Scientist: The target is a Eubacteriales protein containing the C-terminal domain of the sporulation initiation factor Spo0A, and the binder is a nanobody.

The target sequence, possibly a single domain, is MSMTTILETLRPFGITRCYKGFPLTVYAIHLAVMEEDRLEEITEKIYRETADHFGCKWTAVERNLRTVVSRAWQVNPDLLCRMAGYPLTAAPTASEFIEIIASYIIRSRQTS

The starting nanobody is EVQLVESGGGLVQPGGSLTLSCAASGSSSNIYRMAWYRQAPGKKRELVAGITEGGRAGYMDSVKGRFTISRDNAKNSVYLQMNSLRAEDTAVYYCAATNRPLLRGPRLYDYWGQGTLVTVSS

In silico complex, binder last:
Amino acid sequence: MSMTTILETLRPFGITRCYKGFPLTVYAIHLAVMEEDRLEEITEKIYRETADHFGCKWTAVERNLRTVVSRAWQVNPDLLCRMAGYPLTAAPTASEFIEIIASYIIRSRQTS
Amino acid sequence: EVQLVESGGGLVQPGGSLTLSCAASGSSSNIYRMAWYRQAPGKKRELVAGITEGGRAGYMDSVKGRFTISRDNAKNSVYLQMNSLRAEDTAVYYCAATNRPLLRGPRLYDYWGQGTLVTVSS
């Protein structure tokens, strides 16, 4: 189940089911995991679709993701760097964060 | 196409220094990012430091202040200066490179060297 994998991936960043923006974050990441090319048009293909699903404005989705990124960077920047494969010098943007997490999950699922 | 060859590993005492080198050869594709990873016995390979084409360097906390990464784009080479070495730095060190600017794809880095052993012991 994609949801369980996303939860486990986010837990080391302190982003758990008790976090208010959790459902928006999980769904946005889920869309990227299911179709990587959505990352090329993130506002239209991720933020707006997430917003439509939850009945809110896409700007609220993006704002939630920026808050999540700030928390993740504060709580476990080393893990973000390891997932990105590169030592980040500053907190990633919301779109970079989704790419880092989704790509990590996709790479983790690929087997021979 | 691209081949990476590490050198400079060896045995060193705690507090000592080593310089690792990684030379890229083969296809003339531009190298976008290069990084050093290391793998200690029984442990996962871990990121140590990375550097972009433009020279922006980054370091994991475990080595920050002790290691310096640099690159020479004319020679397609990257270097890792390791100072104040500790026993926990003992590992096989791997050079990695990609000519893709994006994080997507089946792997983070397309090209890997064979590794060079660094042993830090009395």

Numbering each chain sequentially, without an antibody scheme, where is the site?

Colleague: It centres on the target loop from Gly85 to Thr89 and the neighbouring helices. The nanobody's framework Leu47 and Met60, CDR1 Arg33, and CDR2 Thr52 and Arg56 gather around target Tyr86 and Pro87. CDR3 reaches the target's nonpolar Ala84 and Ile100 and acidic Glu40 and Glu99. These structures and every outcome are computed, with nothing measured in a lab.

Scientist: What does G50M/G58E do?

Colleague: The modelled interaction gets much weaker, so the start remains the working design. Both CDR2 glycines lie lightly against target Pro87, and Gly50 also grazes Tyr86. With the changes, the nanobody has no reliable placement. Long side chains probably crowd the target loop, though either could be responsible.

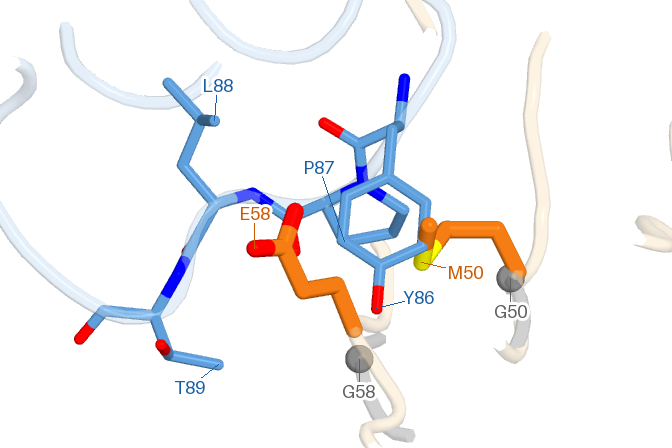
G50M/G58E is laid onto the earlier pose near target Tyr86 and Pro87, with old side chains gray, new ones orange and target residues blue. Each close-up shows one of several predicted models, with close polar atoms joined by dashes; the text follows the consensus of the predictions, so the two can differ.

Scientist: And G50A/L108H?

Colleague: It greatly weakens the modelled interaction. CDR3 Leu108 normally rests against target Ala84, Gly85 and Arg107, while the variant's position is uncertain. Histidine may be too polar there, or even a methyl group at binder position 50 may be too much.

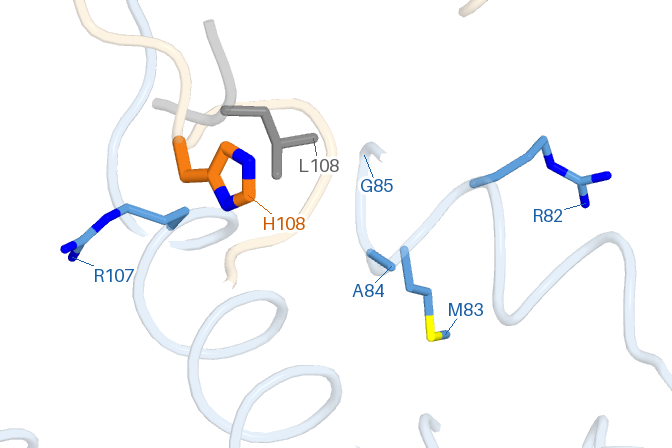
L108H is shown with target Ala84, Gly85 and Arg107.

Scientist: How does R33I/Y109D fare?

Colleague: The predicted interaction is far weaker. Beforehand, binder Arg33 leans on target Tyr86, and CDR3 Tyr109 covers target Gly85 and hydrogen-bonds to its backbone. No dependable arrangement emerges afterwards. Aspartate lacks tyrosine's reach and hydroxyl donor, which could matter, but so could losing the arginine.

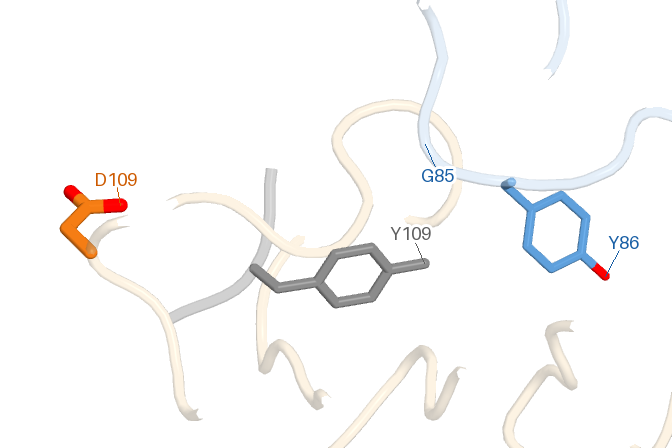
Y109D is overlaid on the earlier pose beside target Gly85 and Tyr86.

Scientist: What about L103E/L108R, both in CDR3?

Colleague: That step makes the modelled interaction much weaker, leaving no trustworthy complex. Binder Leu103 sits against target Ala84, Glu99 and Ile100, and Leu108 against target Arg107. Each change puts a charge beside a like charge, so repulsion and lost nonpolar contact are both plausible causes.

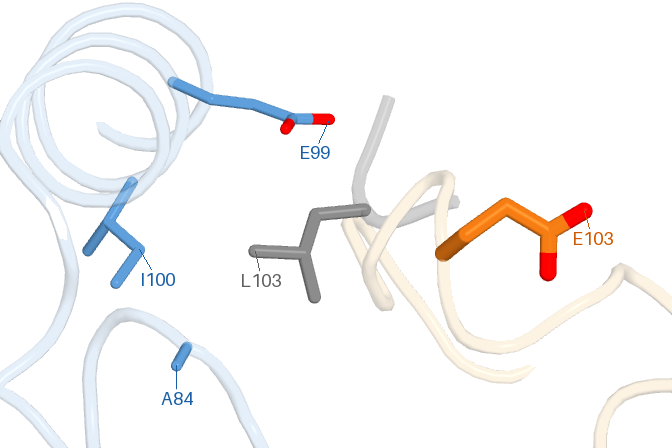
L103E is placed on the earlier pose among target Ala84, Glu99 and Ile100.

Scientist: What happens with P106G/L108G?

Colleague: A far weaker modelled interaction results. CDR3 Pro106 only brushes target Arg107 and Gln110, whereas Leu108 makes fuller contact, and the variant cannot be placed with confidence. The glycines remove that contact surface and may leave CDR3 too flexible.

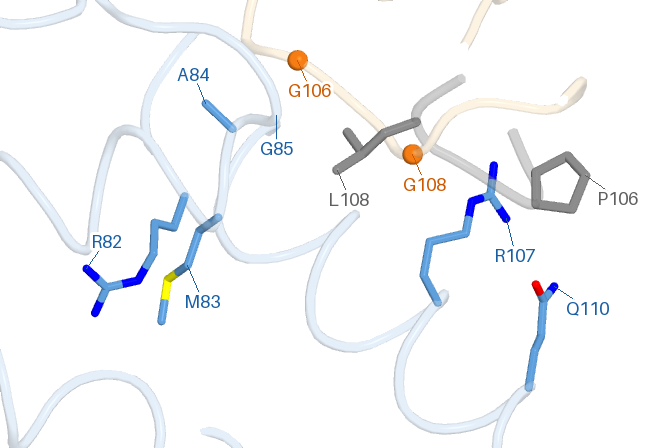
P106G/L108G appears with target Ala84, Gly85, Arg107 and Gln110.

Scientist: And T98S/N99S?

Colleague: The modelled interaction stays about the same, and the changes are not kept. Neither CDR3 position touches the target steadily, before or after. Binder Arg33 loses its contact with target Tyr86, suggesting that this contact is not essential.

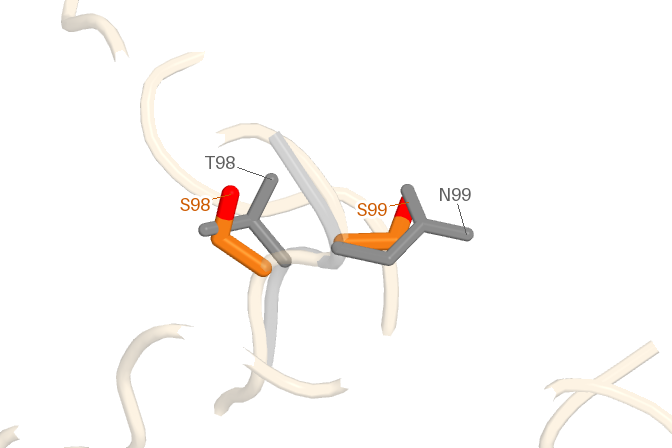
T98S/N99S is shown with no target residue close enough to draw.

Scientist: What comes of E53K/L102Q?

Colleague: The modelled interaction gets stronger, and this becomes the working design. CDR3 Gln102 settles against target Glu99, which leucine only grazed, and a polar amide plausibly suits that acidic neighbour better. CDR2 position 53 has no steady contact either way, though its charge reversal may contribute. Elsewhere, binder Gly50 gains a backbone hydrogen bond to target Tyr86. Binder Leu103 trades packing against Glu99 for target Leu88 and Glu96, while binder Leu108 eases off Ala84 and Arg107.

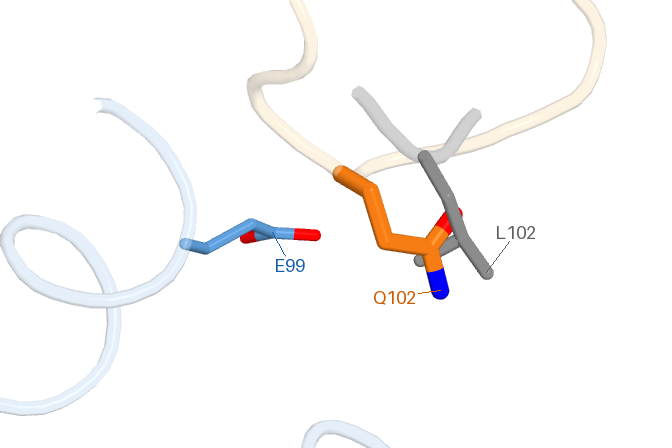
L102Q is shown beside target Glu99.

Scientist: On that background, what does P106Q/Y109N do?

Colleague: It leaves the modelled interaction much weaker. In the working design, Pro106 skims target Arg82, Gly85 and Arg107, and Tyr109 bonds to the Gly85 backbone. The variant has no settled position. Asparagine may be too short for that bond, and losing proline may loosen CDR3.

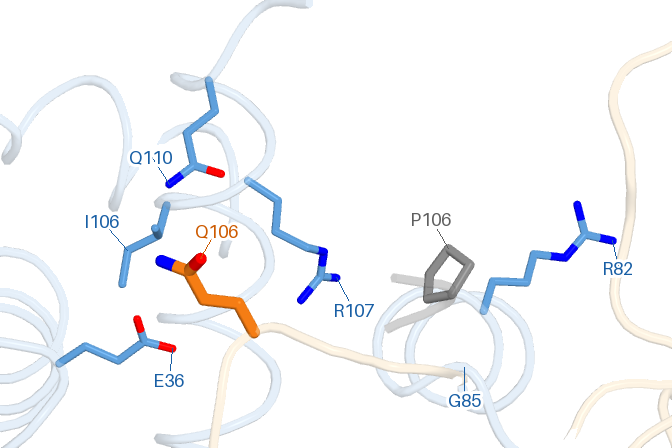
P106Q is laid onto the earlier pose near target Arg82, Gly85 and Arg107.

Scientist: How about R33V/G105N?

Colleague: The predicted interaction weakens sharply, with no reliable complex to inspect. CDR3 Gly105 makes backbone-to-backbone hydrogen bonds with target Met83 and Ala84, a close approach that may not tolerate a side chain. Valine may also fall short of target Tyr86, which binder Arg33 reaches.

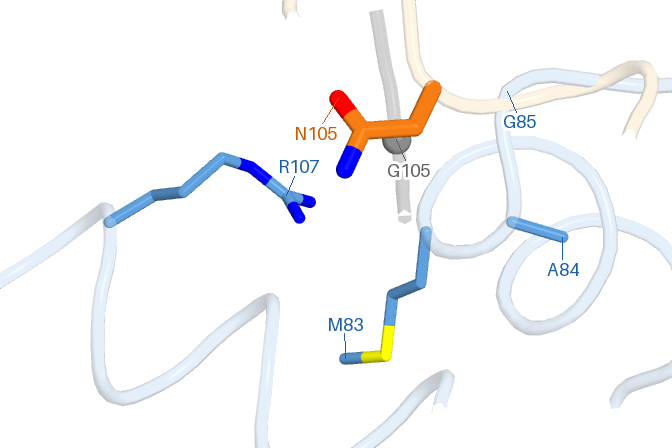
G105N is overlaid on the earlier pose by target Met83 and Ala84.

Scientist: And G50L/Y59F, in CDR2?

Colleague: Here the modelled interaction is far weaker and the placement uncertain. Binder Tyr59 only grazes target Pro87, and phenylalanine keeps its ring. Leucine seems the likelier problem, since it adds bulk where the Gly50 backbone bonds to target Tyr86, but the pair doesn't separate them.

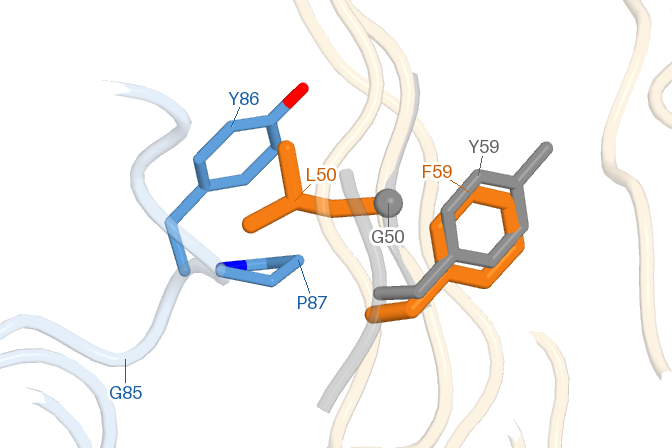
G50L/Y59F is set on the earlier pose with target Gly85, Tyr86 and Pro87.

Scientist: What does G50N/L103I give?

Colleague: It gives a much weaker modelled interaction, without a credible arrangement. Asparagine, though polar, also adds bulk next to target Tyr86. Binder Leu103 nestles among target Ala84, Leu88, Glu96 and Ile100, and isoleucine, branching nearer the backbone, may fit there less well.

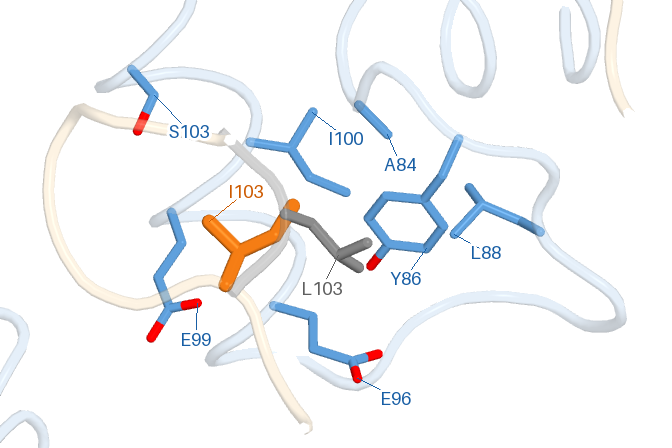
L103I appears among target Ala84, Leu88, Glu96 and Ile100.

Scientist: What about T52F/G58M?

Colleague: The modelled interaction gets far weaker. Binder Thr52 lies against target Tyr86, and Gly58 lightly meets target Tyr86, Pro87 and Thr89. The variant's contacts can't be trusted, but larger residues probably hold this face of CDR2 away from the target loop.

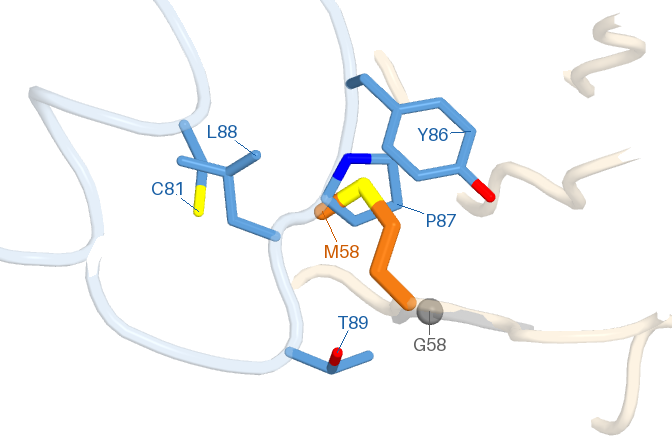
G58M is laid onto the earlier pose near target Tyr86, Pro87 and Thr89.

Scientist: And G50F/Q102K?

Colleague: That pair greatly weakens the predicted interaction, and no clear placement remains. Lysine might suit target Glu99, which binder Gln102 contacts, but any benefit could be hidden by a ring crowding target Tyr86. Every replacement of binder Gly50 has fared badly, although always alongside another change.

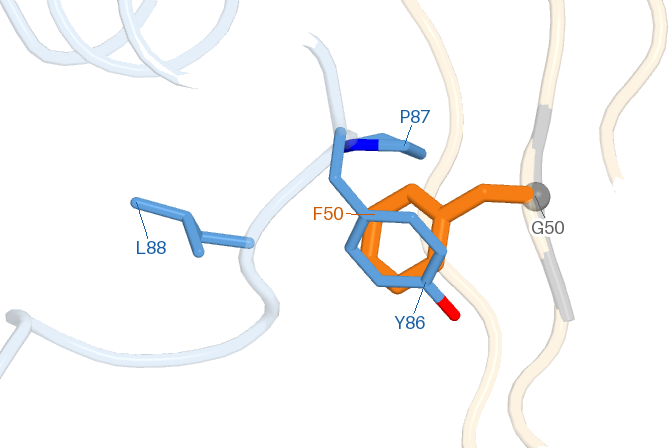
G50F is overlaid on the earlier pose beside target Tyr86, Pro87 and Leu88.

Scientist: How does L103G/Y109F turn out?

Colleague: The modelled interaction becomes much weaker, and the complex is ill defined. Glycine removes the side chain lying among target Ala84, Leu88, Glu96 and Ile100. Phenylalanine lacks the hydroxyl for bonding to the target's Gly85 backbone. Either loss might be enough.

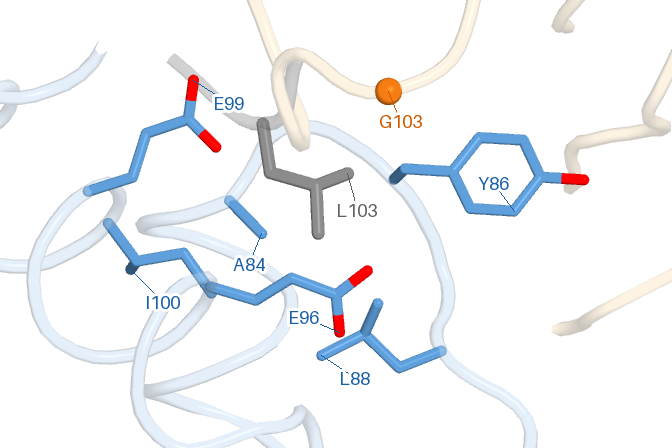
L103G is placed on the earlier pose among target Ala84, Leu88, Glu96 and Ile100.

Scientist: What happens with G54D/T98S?

Colleague: This step strengthens the modelled interaction, so both changes join the working design. Neither CDR2 position 54 nor CDR3 position 98 touches the target steadily, before or after, so their contacts don't explain it. The effect may be indirect. Binder Arg104 gains contact with target Glu36 and a hydrogen bond to its backbone, and binder Leu108 regains Arg107. Meanwhile, binder Gln102 draws back from target Glu99, and Leu103 from target Ala84 and Leu88.

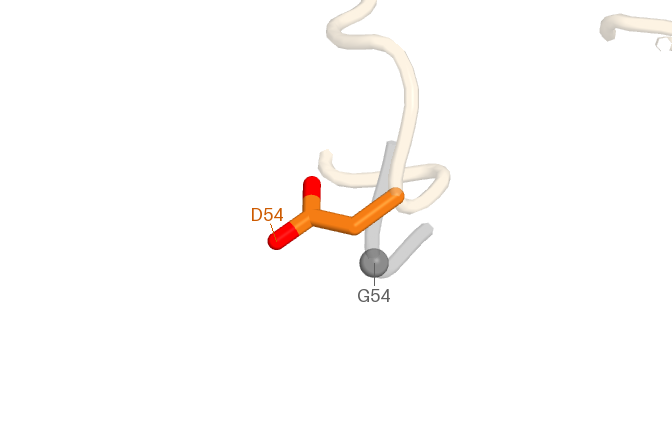
G54D is shown with no target residue near enough to draw.

Scientist: And L103F/L108I?

Colleague: The modelled interaction gets stronger, and both are carried forward. Going in, binder Leu103 contacts target Ile100 and has a backbone hydrogen bond to Glu99. Phe103 keeps these and also presses against target Ala84, Leu88, Glu96 and Glu99, so the broad ring probably fills this partly nonpolar patch better. Binder Ile108 retains target Arg107 and exchanges Ala84 for Gly85, and binder Gln102 returns to Glu99. Neither change can take sole credit.

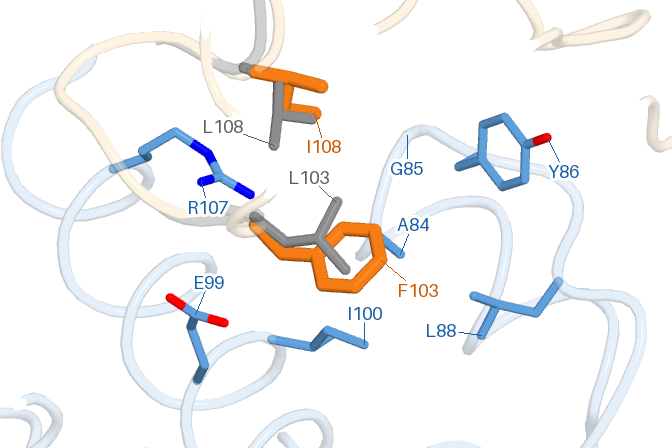
L103F/L108I appears with target Ala84, Gly85, Leu88, Glu99, Ile100 and Arg107.

Scientist: What does A57M/Y109L do?

Colleague: It makes the modelled interaction weaker, so the working design stands. Binder Leu109 only grazes target Gly85, losing tyrosine's close contact and hydrogen bond. CDR2 Ala57 brushes target Tyr86 and Thr89, and methionine just Thr89. Binder Tyr37 now bonds to the Gly85 backbone, and binder Ile51 and Thr52 gain backbone bonds to Tyr86, but these apparently don't compensate.

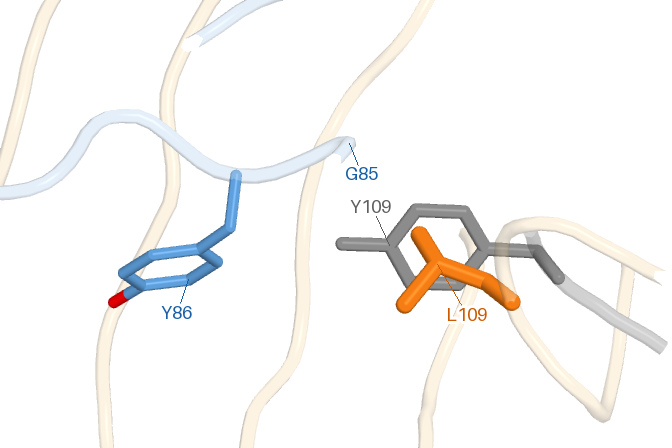
Y109L is shown beside target Gly85 and Tyr86.

Scientist: Which design is best overall?

Colleague: The one carrying E53K/G54D/T98S/L102Q/L103F/L108I. Its modelled interaction is much stronger than the start's, although the interface is predicted with only moderate confidence.

Its sequence is EVQLVESGGGLVQPGGSLTLSCAASGSSSNIYRMAWYRQAPGKKRELVAGITKDGRAGYMDSVKGRFTISRDNAKNSVYLQMNSLRAEDTAVYYCAASNRPQFRGPRIYDYWGQGTLVTVSS

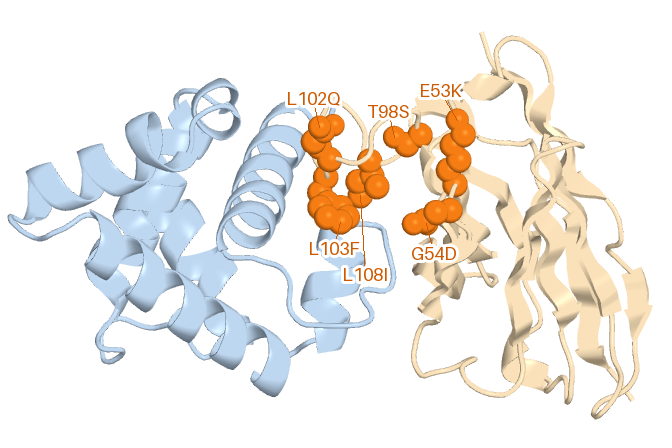
The whole final complex has the target in pale blue and the binder in pale orange, with side chains that differ from the start as orange spheres.

Scientist: So what does this target want from a binder?

Colleague: The predictions favor a close fit around target Gly85, Tyr86 and Pro87. Binder Leu47, Thr52, Arg56 and Met60 line that loop, glycines at 50 and 58 seem to leave it room, and Tyr109 supplies a ring and a hydrogen bond at Gly85.

In CDR3, they favor a large hydrophobic residue at 103, with phenylalanine in the best design, a branched nonpolar one at 108, and polar glutamine at 102. Binder Arg104, never varied, forms salt bridges with target Glu40 and Glu99.

They argue against bulk at binder positions 50, 52 and 58, charge or glycine at 103 and 108, and replacing Gly105, Pro106 or Tyr109. Because the changes all come in pairs, each preference for a single position remains an inference.